# Designing a nanobody against a DUF7344 domain-containing protein

The target is a DUF7344 domain-containing protein from Halobacteriales, or possibly one domain of it.

Target sequence: MERPPASATMDLSLEDALDCLSNKRRRHTIDIVDASDEPLSLSAVAERVAARQYDVDRDAVTGKQRKAVYTGLYQAHMGKLTAVDAVAFDERAKVLEPAENTAGLAHTLRWLRTQFSGGQRERPRP

Starting nanobody, numbered sequentially along the chain: QVQLQESGGGLVQPGGSLRLSCAASGLTIGDNLVSWYRQAPGKERELVATTLSALGVIQYADSVKGRFTISRDNAKNTVSLQMNSLKPEDTAVYYCNLKYSDDYTSAKYWGQGTQVTVSS

None of these binders has been made or tested; all structures and binding effects are predictions.

## Mutant 1

Q: The binder's Gln59, in the CDR2 loop, rests against target Leu14. What happens on swapping glutamine 59 to lysine?

A: The modelled interaction gets much weaker, and no reliable binding arrangement emerges. A positive charge may sit poorly beside nonpolar leucine. The starting design remains the running best.

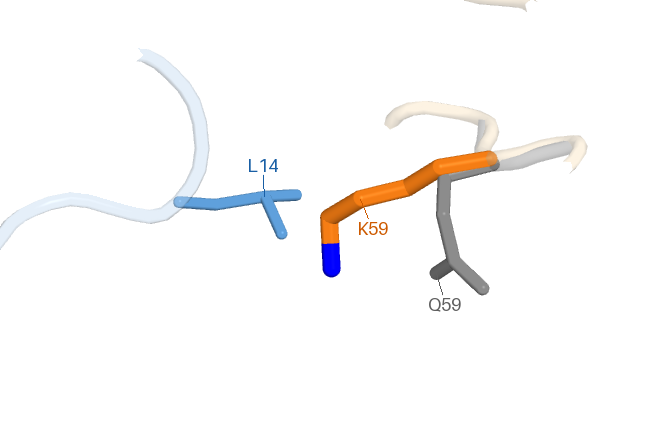
Glutamine 59 (gray) to lysine (orange), overlaid on the earlier pose, with target Leu14 (blue). Here and below, any dashes link polar atoms that lie close in one sampled model; the text follows the consensus of the predictions, so the two can differ.

## Mutant 2

Q: In CDR3, binder Thr105 just grazes target Ala76. What does swapping threonine 105 to histidine do?

A: This mutant is predicted to bind better and becomes the running best. His105 also only brushes Ala76, so the contacts do not explain the gain.

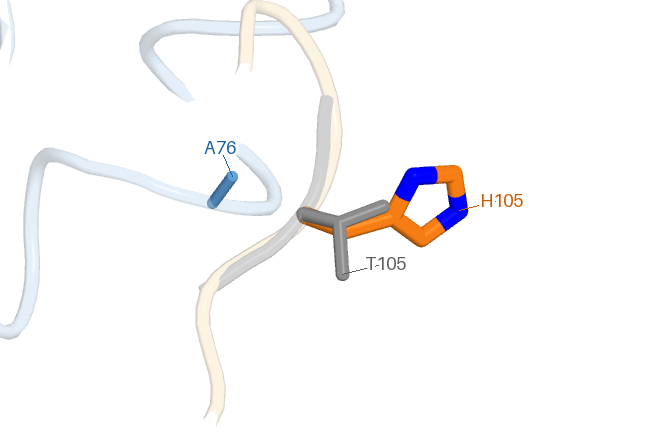
Threonine 105 to histidine, with target Ala76.

## Mutant 3

Q: Binder Lys108, in CDR3, lies near another positive residue, target Lys80. How does lysine 108 to tryptophan fare?

A: The swap is predicted to weaken binding greatly and is dropped. The nanobody has no convincing placement, so removing the like charge is evidently not enough. Tryptophan's bulk may disturb the loop.

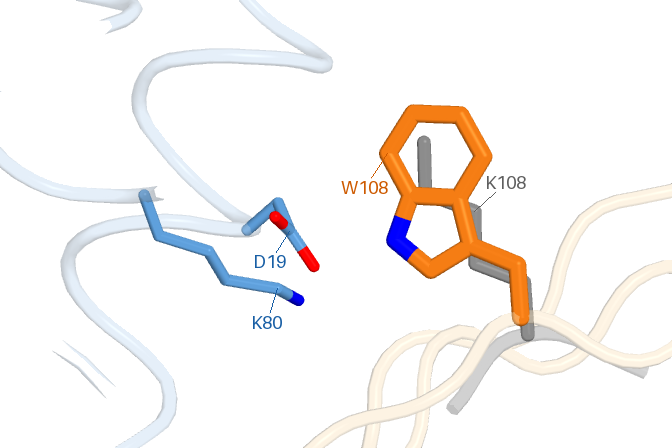
Lysine 108 to tryptophan, with target Asp19 and Lys80.

## Mutant 4

Q: Binder Gly56, in CDR2, scarcely reaches target Phe116. What follows from swapping glycine 56 to arginine?

A: The modelled interaction gets stronger, and Arg56 joins His105 in the running best. It hydrogen-bonds to the backbone of Phe116 and lies against target Phe116 and Gln120. Binder Ile58 and Thr69 also pick up contacts with target Glu122 and Pro124, respectively. Arginine's length probably carries its hydrogen-bond donors across a gap that glycine leaves open.

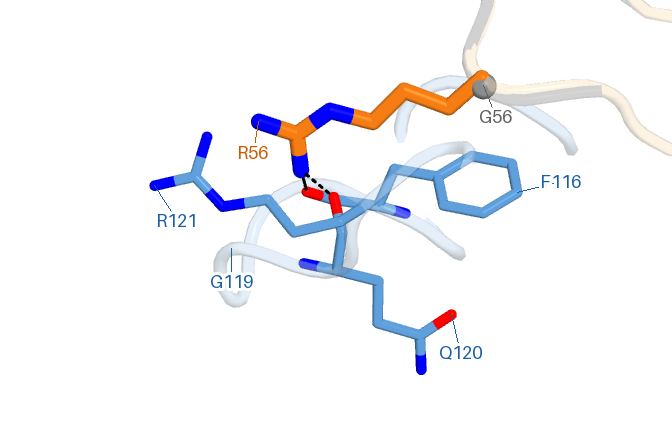
Glycine 56 to arginine, with target Phe116 and Gln120.

## Mutant 5

Q: Binder Leu55, in CDR2, nestles among target Leu21, Arg27, Leu109 and Leu112. What comes of swapping leucine 55 to isoleucine?

A: The mutant is predicted to bind worse, so leucine stays. Ile55 loses Leu112 while keeping its other neighbours. The contacts with target Glu122 and Pro124 also go, although binder Ser101 gains a hydrogen bond to target Arg26. Branching nearer the backbone, isoleucine may fill this largely hydrophobic patch less well.

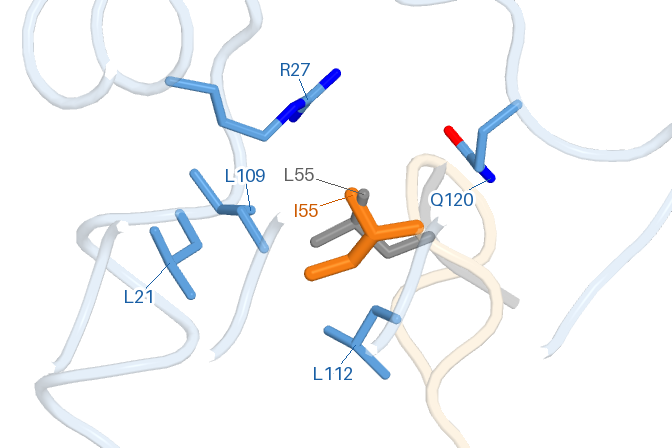
Leucine 55 to isoleucine, with target Leu21, Arg27, Leu109 and Leu112.

## Mutant 6

Q: Binder Ser106, in CDR3, hydrogen-bonds to target Arg26 and touches target Lys80. How does serine 106 to tryptophan fare?

A: Predicted to strengthen binding, this swap enters the running best. Trp106 lies against target Ala76 and Lys80 and hydrogen-bonds to the Ala76 backbone, while binder Ser101 takes over bonding to Arg26. The broad ring and its NH donor probably outweigh the losses elsewhere: binder Tyr37 parts from target Glu15, and binder Ile58 from target Glu122.

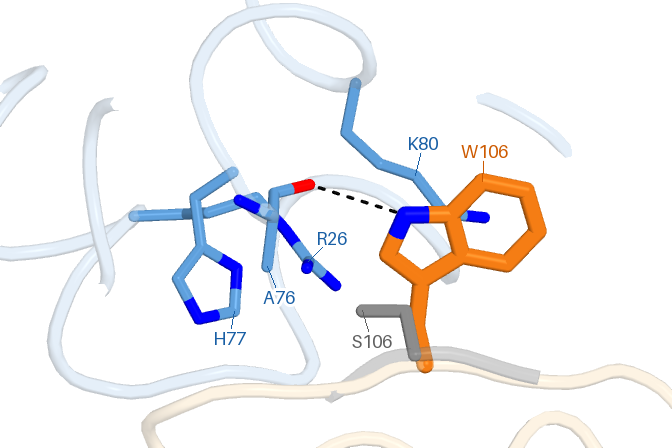
Serine 106 to tryptophan, with target Arg26, Ala76 and Lys80.

## Mutant 7

Q: Binder Ser101, in CDR3, now hydrogen-bonds to target Asn23 and Arg26. What happens on swapping serine 101 to asparagine?

A: Predicted binding is far worse, with no dependable model of the complex, and serine stays. Asparagine is polar too, but these bonds may need the exact position of serine's hydroxyl.

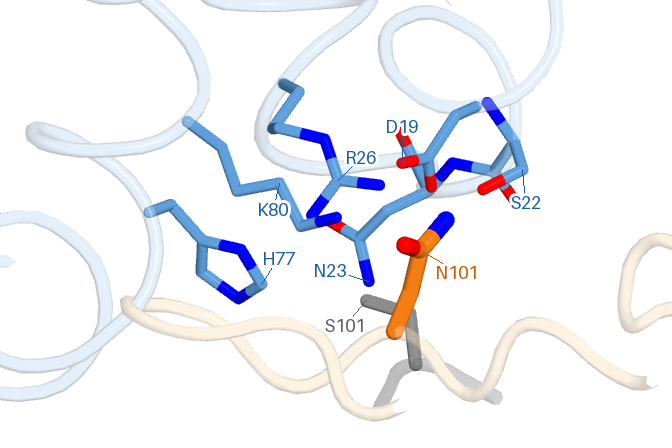
Serine 101 to asparagine, overlaid on the earlier pose, with target Asn23 and Arg26.

## Mutant 8

Q: Binder Tyr104, in CDR3, covers the target's helical residues Ala68 and Gly72. What does swapping tyrosine 104 to arginine do?

A: The modelled interaction gets much weaker, and the swap is discarded. No clear docking position remains. These small target residues probably offer a flat surface that suits a ring better than a flexible, charged chain.

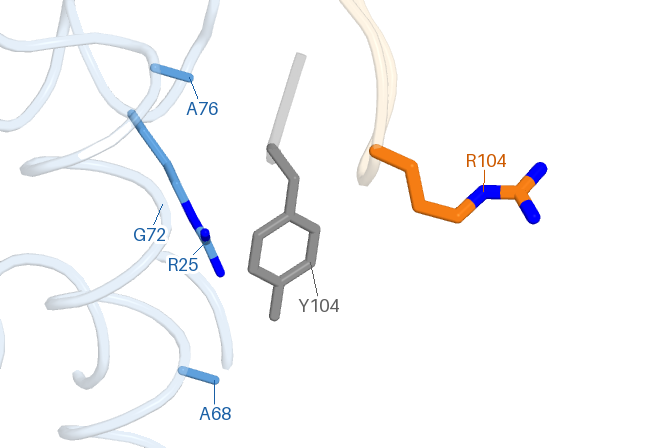
Tyrosine 104 to arginine, overlaid on the earlier pose, with target Ala68 and Gly72.

## Mutant 9

Q: Binder Ser101 also sits against target Asn23, a loop residue between helices. What about serine 101 to tyrosine?

A: This mutant is predicted to bind far worse and is set aside. Its contacts are uncertain. Tyrosine keeps a hydroxyl, but its ring probably holds that group too far out for serine's bonds.

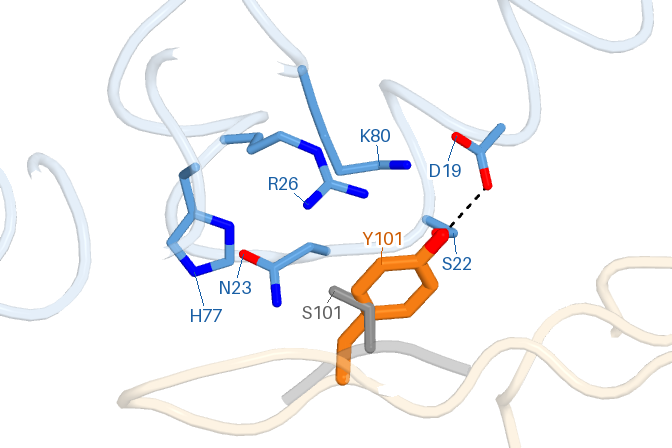
Serine 101 to tyrosine, with target Asn23, Arg26 and His77.

## Mutant 10

Q: In CDR1, binder Leu33 leans on target Leu18 and Asp19. What follows from swapping leucine 33 to tyrosine?

A: The swap is predicted to weaken binding sharply, so leucine stays. The nanobody cannot be placed reliably. This spot against the helix may be fitted to leucine's size and shape.

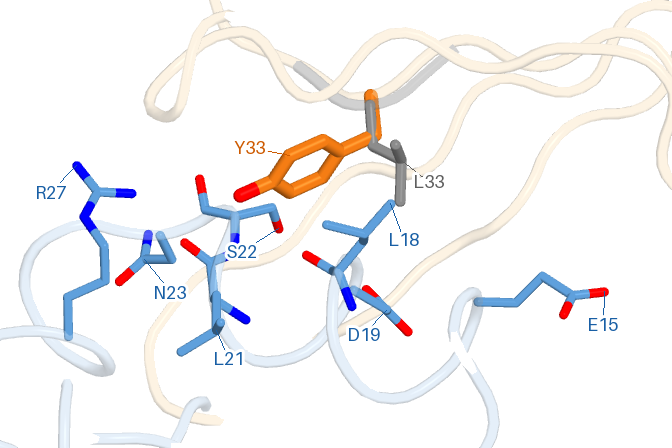
Leucine 33 to tyrosine, overlaid on the earlier pose, with target Leu18 and Asp19.

## Mutant 11

Q: Binder Tyr104 still lies over target Ala68 and Gly72. How does tyrosine 104 to glutamate fare?

A: Modelled binding is much weaker, leaving the running best unchanged. No credible complex forms. With either charge faring badly, loss of the aromatic face is the likelier cause.

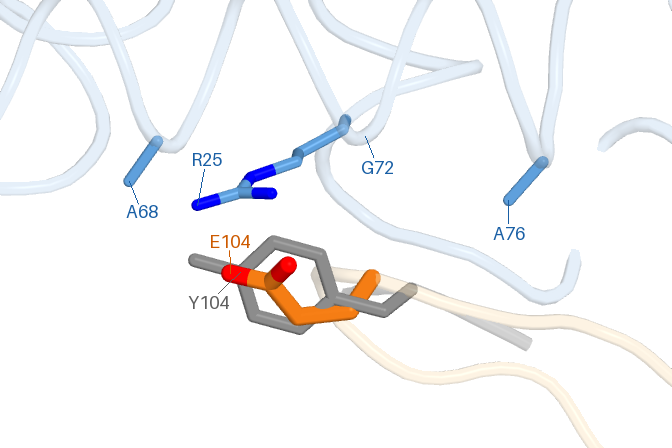
Tyrosine 104 to glutamate, with target Arg25, Ala68 and Gly72.

## Mutant 12

Q: With binder Leu33 touching target Leu18 and Asp19, what does swapping leucine 33 to proline do?

A: The mutant is predicted to bind far worse and is dropped. Its position on the target is unresolved. Like tyrosine, proline probably cannot reproduce leucine's fit, and it may also distort the backbone.

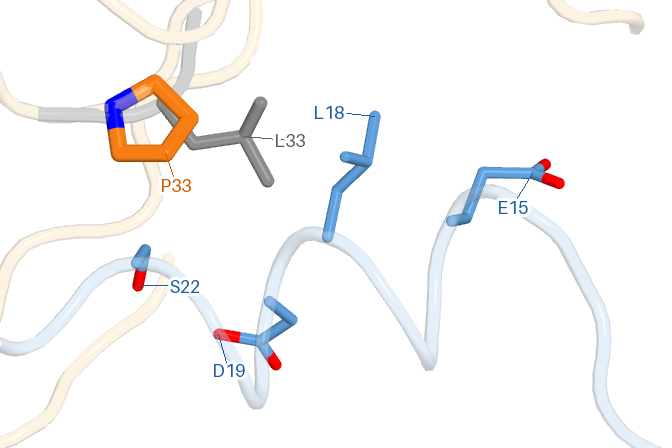
Leucine 33 to proline, overlaid on the earlier pose, with target Leu18 and Asp19.

## Mutant 13

Q: Binder Ser101 bridges target Asn23 and Arg26. What comes of swapping serine 101 to glycine?

A: The modelled interaction gets far weaker, with no trustworthy arrangement, so serine is kept. Glycine cannot crowd the site, which points to the missing hydroxyl or a looser loop.

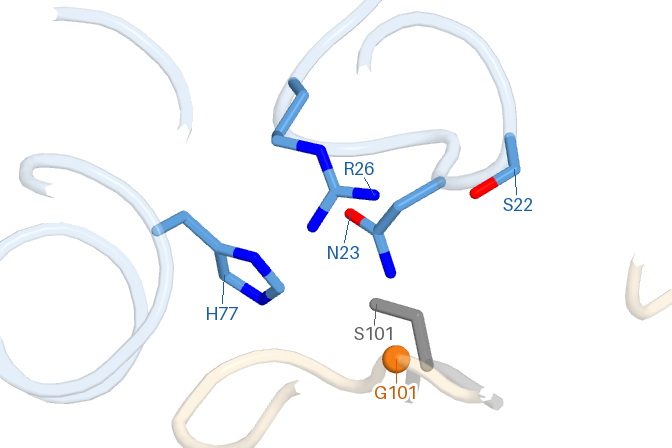
Serine 101 to glycine, overlaid on the earlier pose, with target Asn23 and Arg26.

## Mutant 14

Q: One partner of binder Ser101, target Arg26, is positively charged. What happens on swapping serine 101 to aspartate?

A: Binding is predicted to weaken greatly, and the swap is rejected. Although a salt bridge seems plausible, no well-defined complex appears. Charge apparently cannot replace a small hydroxyl that both donates and accepts hydrogen bonds.

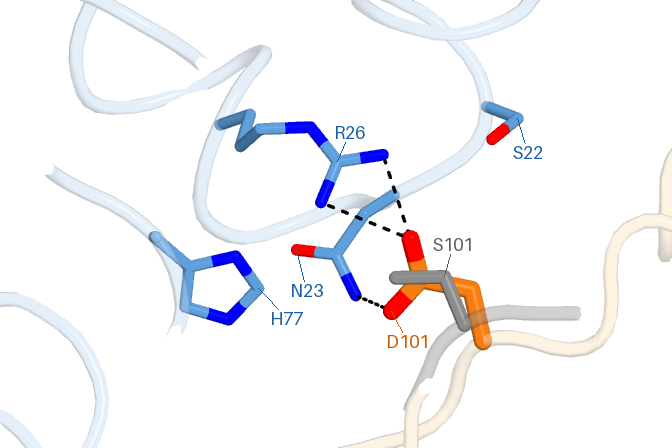
Serine 101 to aspartate, with target Asn23 and Arg26.

## Mutant 15

Q: Binder Thr50, in CDR2, makes only glancing contact with target Leu18. What about threonine 50 to proline?

A: This mutant is predicted to bind much worse, so threonine stays. It finds no clear position, which the faint contact does not explain. Proline lacks a backbone NH and may disrupt the strand supporting CDR2.

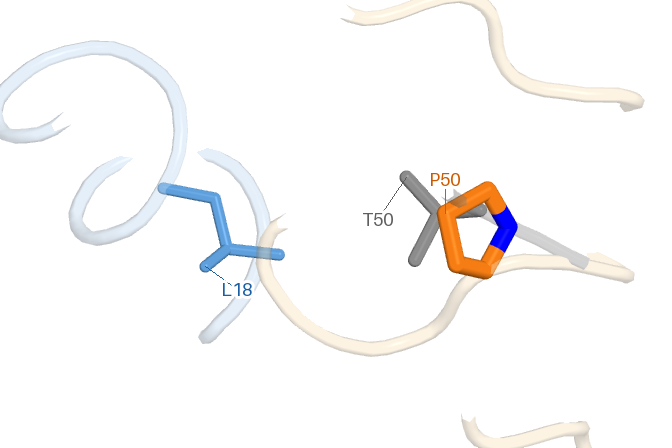
Threonine 50 to proline, overlaid on the earlier pose, with target Leu18.

## Mutant 16

Q: Binder Arg56 rests on target Phe116 and hydrogen-bonds to its backbone. How does arginine 56 to lysine fare?

A: The modelled interaction gets much weaker, and arginine is retained. No contacts can be assigned reliably. Since lysine keeps the charge, arginine's reach and flat guanidinium group are probably what matter.

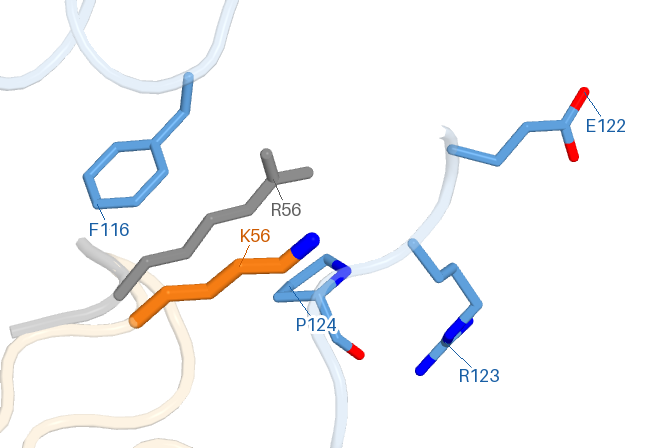
Arginine 56 to lysine, overlaid on the earlier pose, with target Phe116.

## Mutant 17

Q: Binder Leu52, in CDR2, presses against target Ser22. What does swapping leucine 52 to isoleucine do?

A: It is predicted to weaken binding severely, and leucine stays. The binding arrangement becomes uncertain. Altered branching may disturb the loop, but the original contact hardly explains so large an effect.

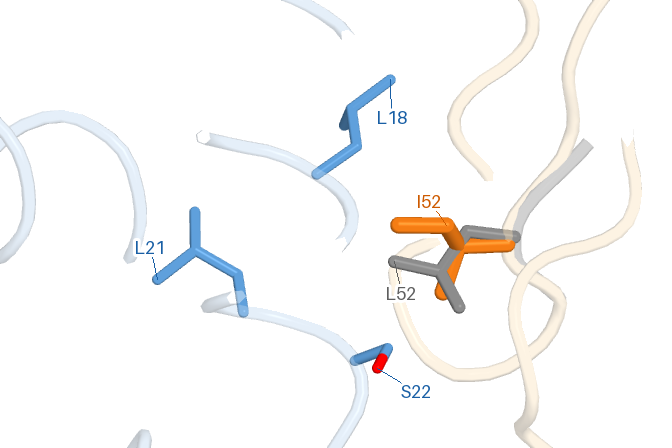
Leucine 52 to isoleucine, with target Leu18, Leu21 and Ser22.

## The overall best design

The best design combines threonine 105 to histidine, glycine 56 to arginine and serine 106 to tryptophan. It is predicted to bind far better than the start, with moderate confidence in the modelled interface.

Final sequence: QVQLQESGGGLVQPGGSLRLSCAASGLTIGDNLVSWYRQAPGKERELVATTLSALRVIQYADSVKGRFTISRDNAKNTVSLQMNSLKPEDTAVYYCNLKYSDDYHWAKYWGQGTQVTVSS

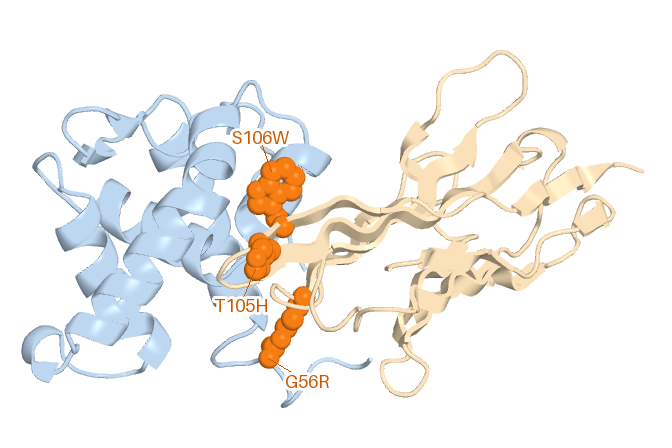
The final complex, with the target pale blue, the binder pale orange and the changed side chains as orange spheres.

## What this target wants from a binder

The predictions favor hydrophobic side chains over the target's helical Leu18, Leu21, Leu109 and Leu112, supplied by binder Leu33, Leu55 and Val57. Nearby, they favor binder Leu52 against target Ser22 and binder Arg56 reaching target Phe116.

In CDR3, they favor a polar core beside aromatic rings. Binder Ser101 bonds to target Asn23 and Arg26, binder Asp102 makes backbone hydrogen bonds with target Asn23 and His77, and binder Asp103 forms a salt bridge with target Arg25. Binder Tyr104 and Trp106 cover small helical residues, and histidine is preferred to threonine between them.

The predictions argue against replacing Ser101, putting charge at 104, tyrosine at 33, proline at 33 or 50, lysine at 59, or tryptophan at 108. Even conservative swaps, such as isoleucine at 52 or 55 and lysine at 56, are predicted to weaken binding.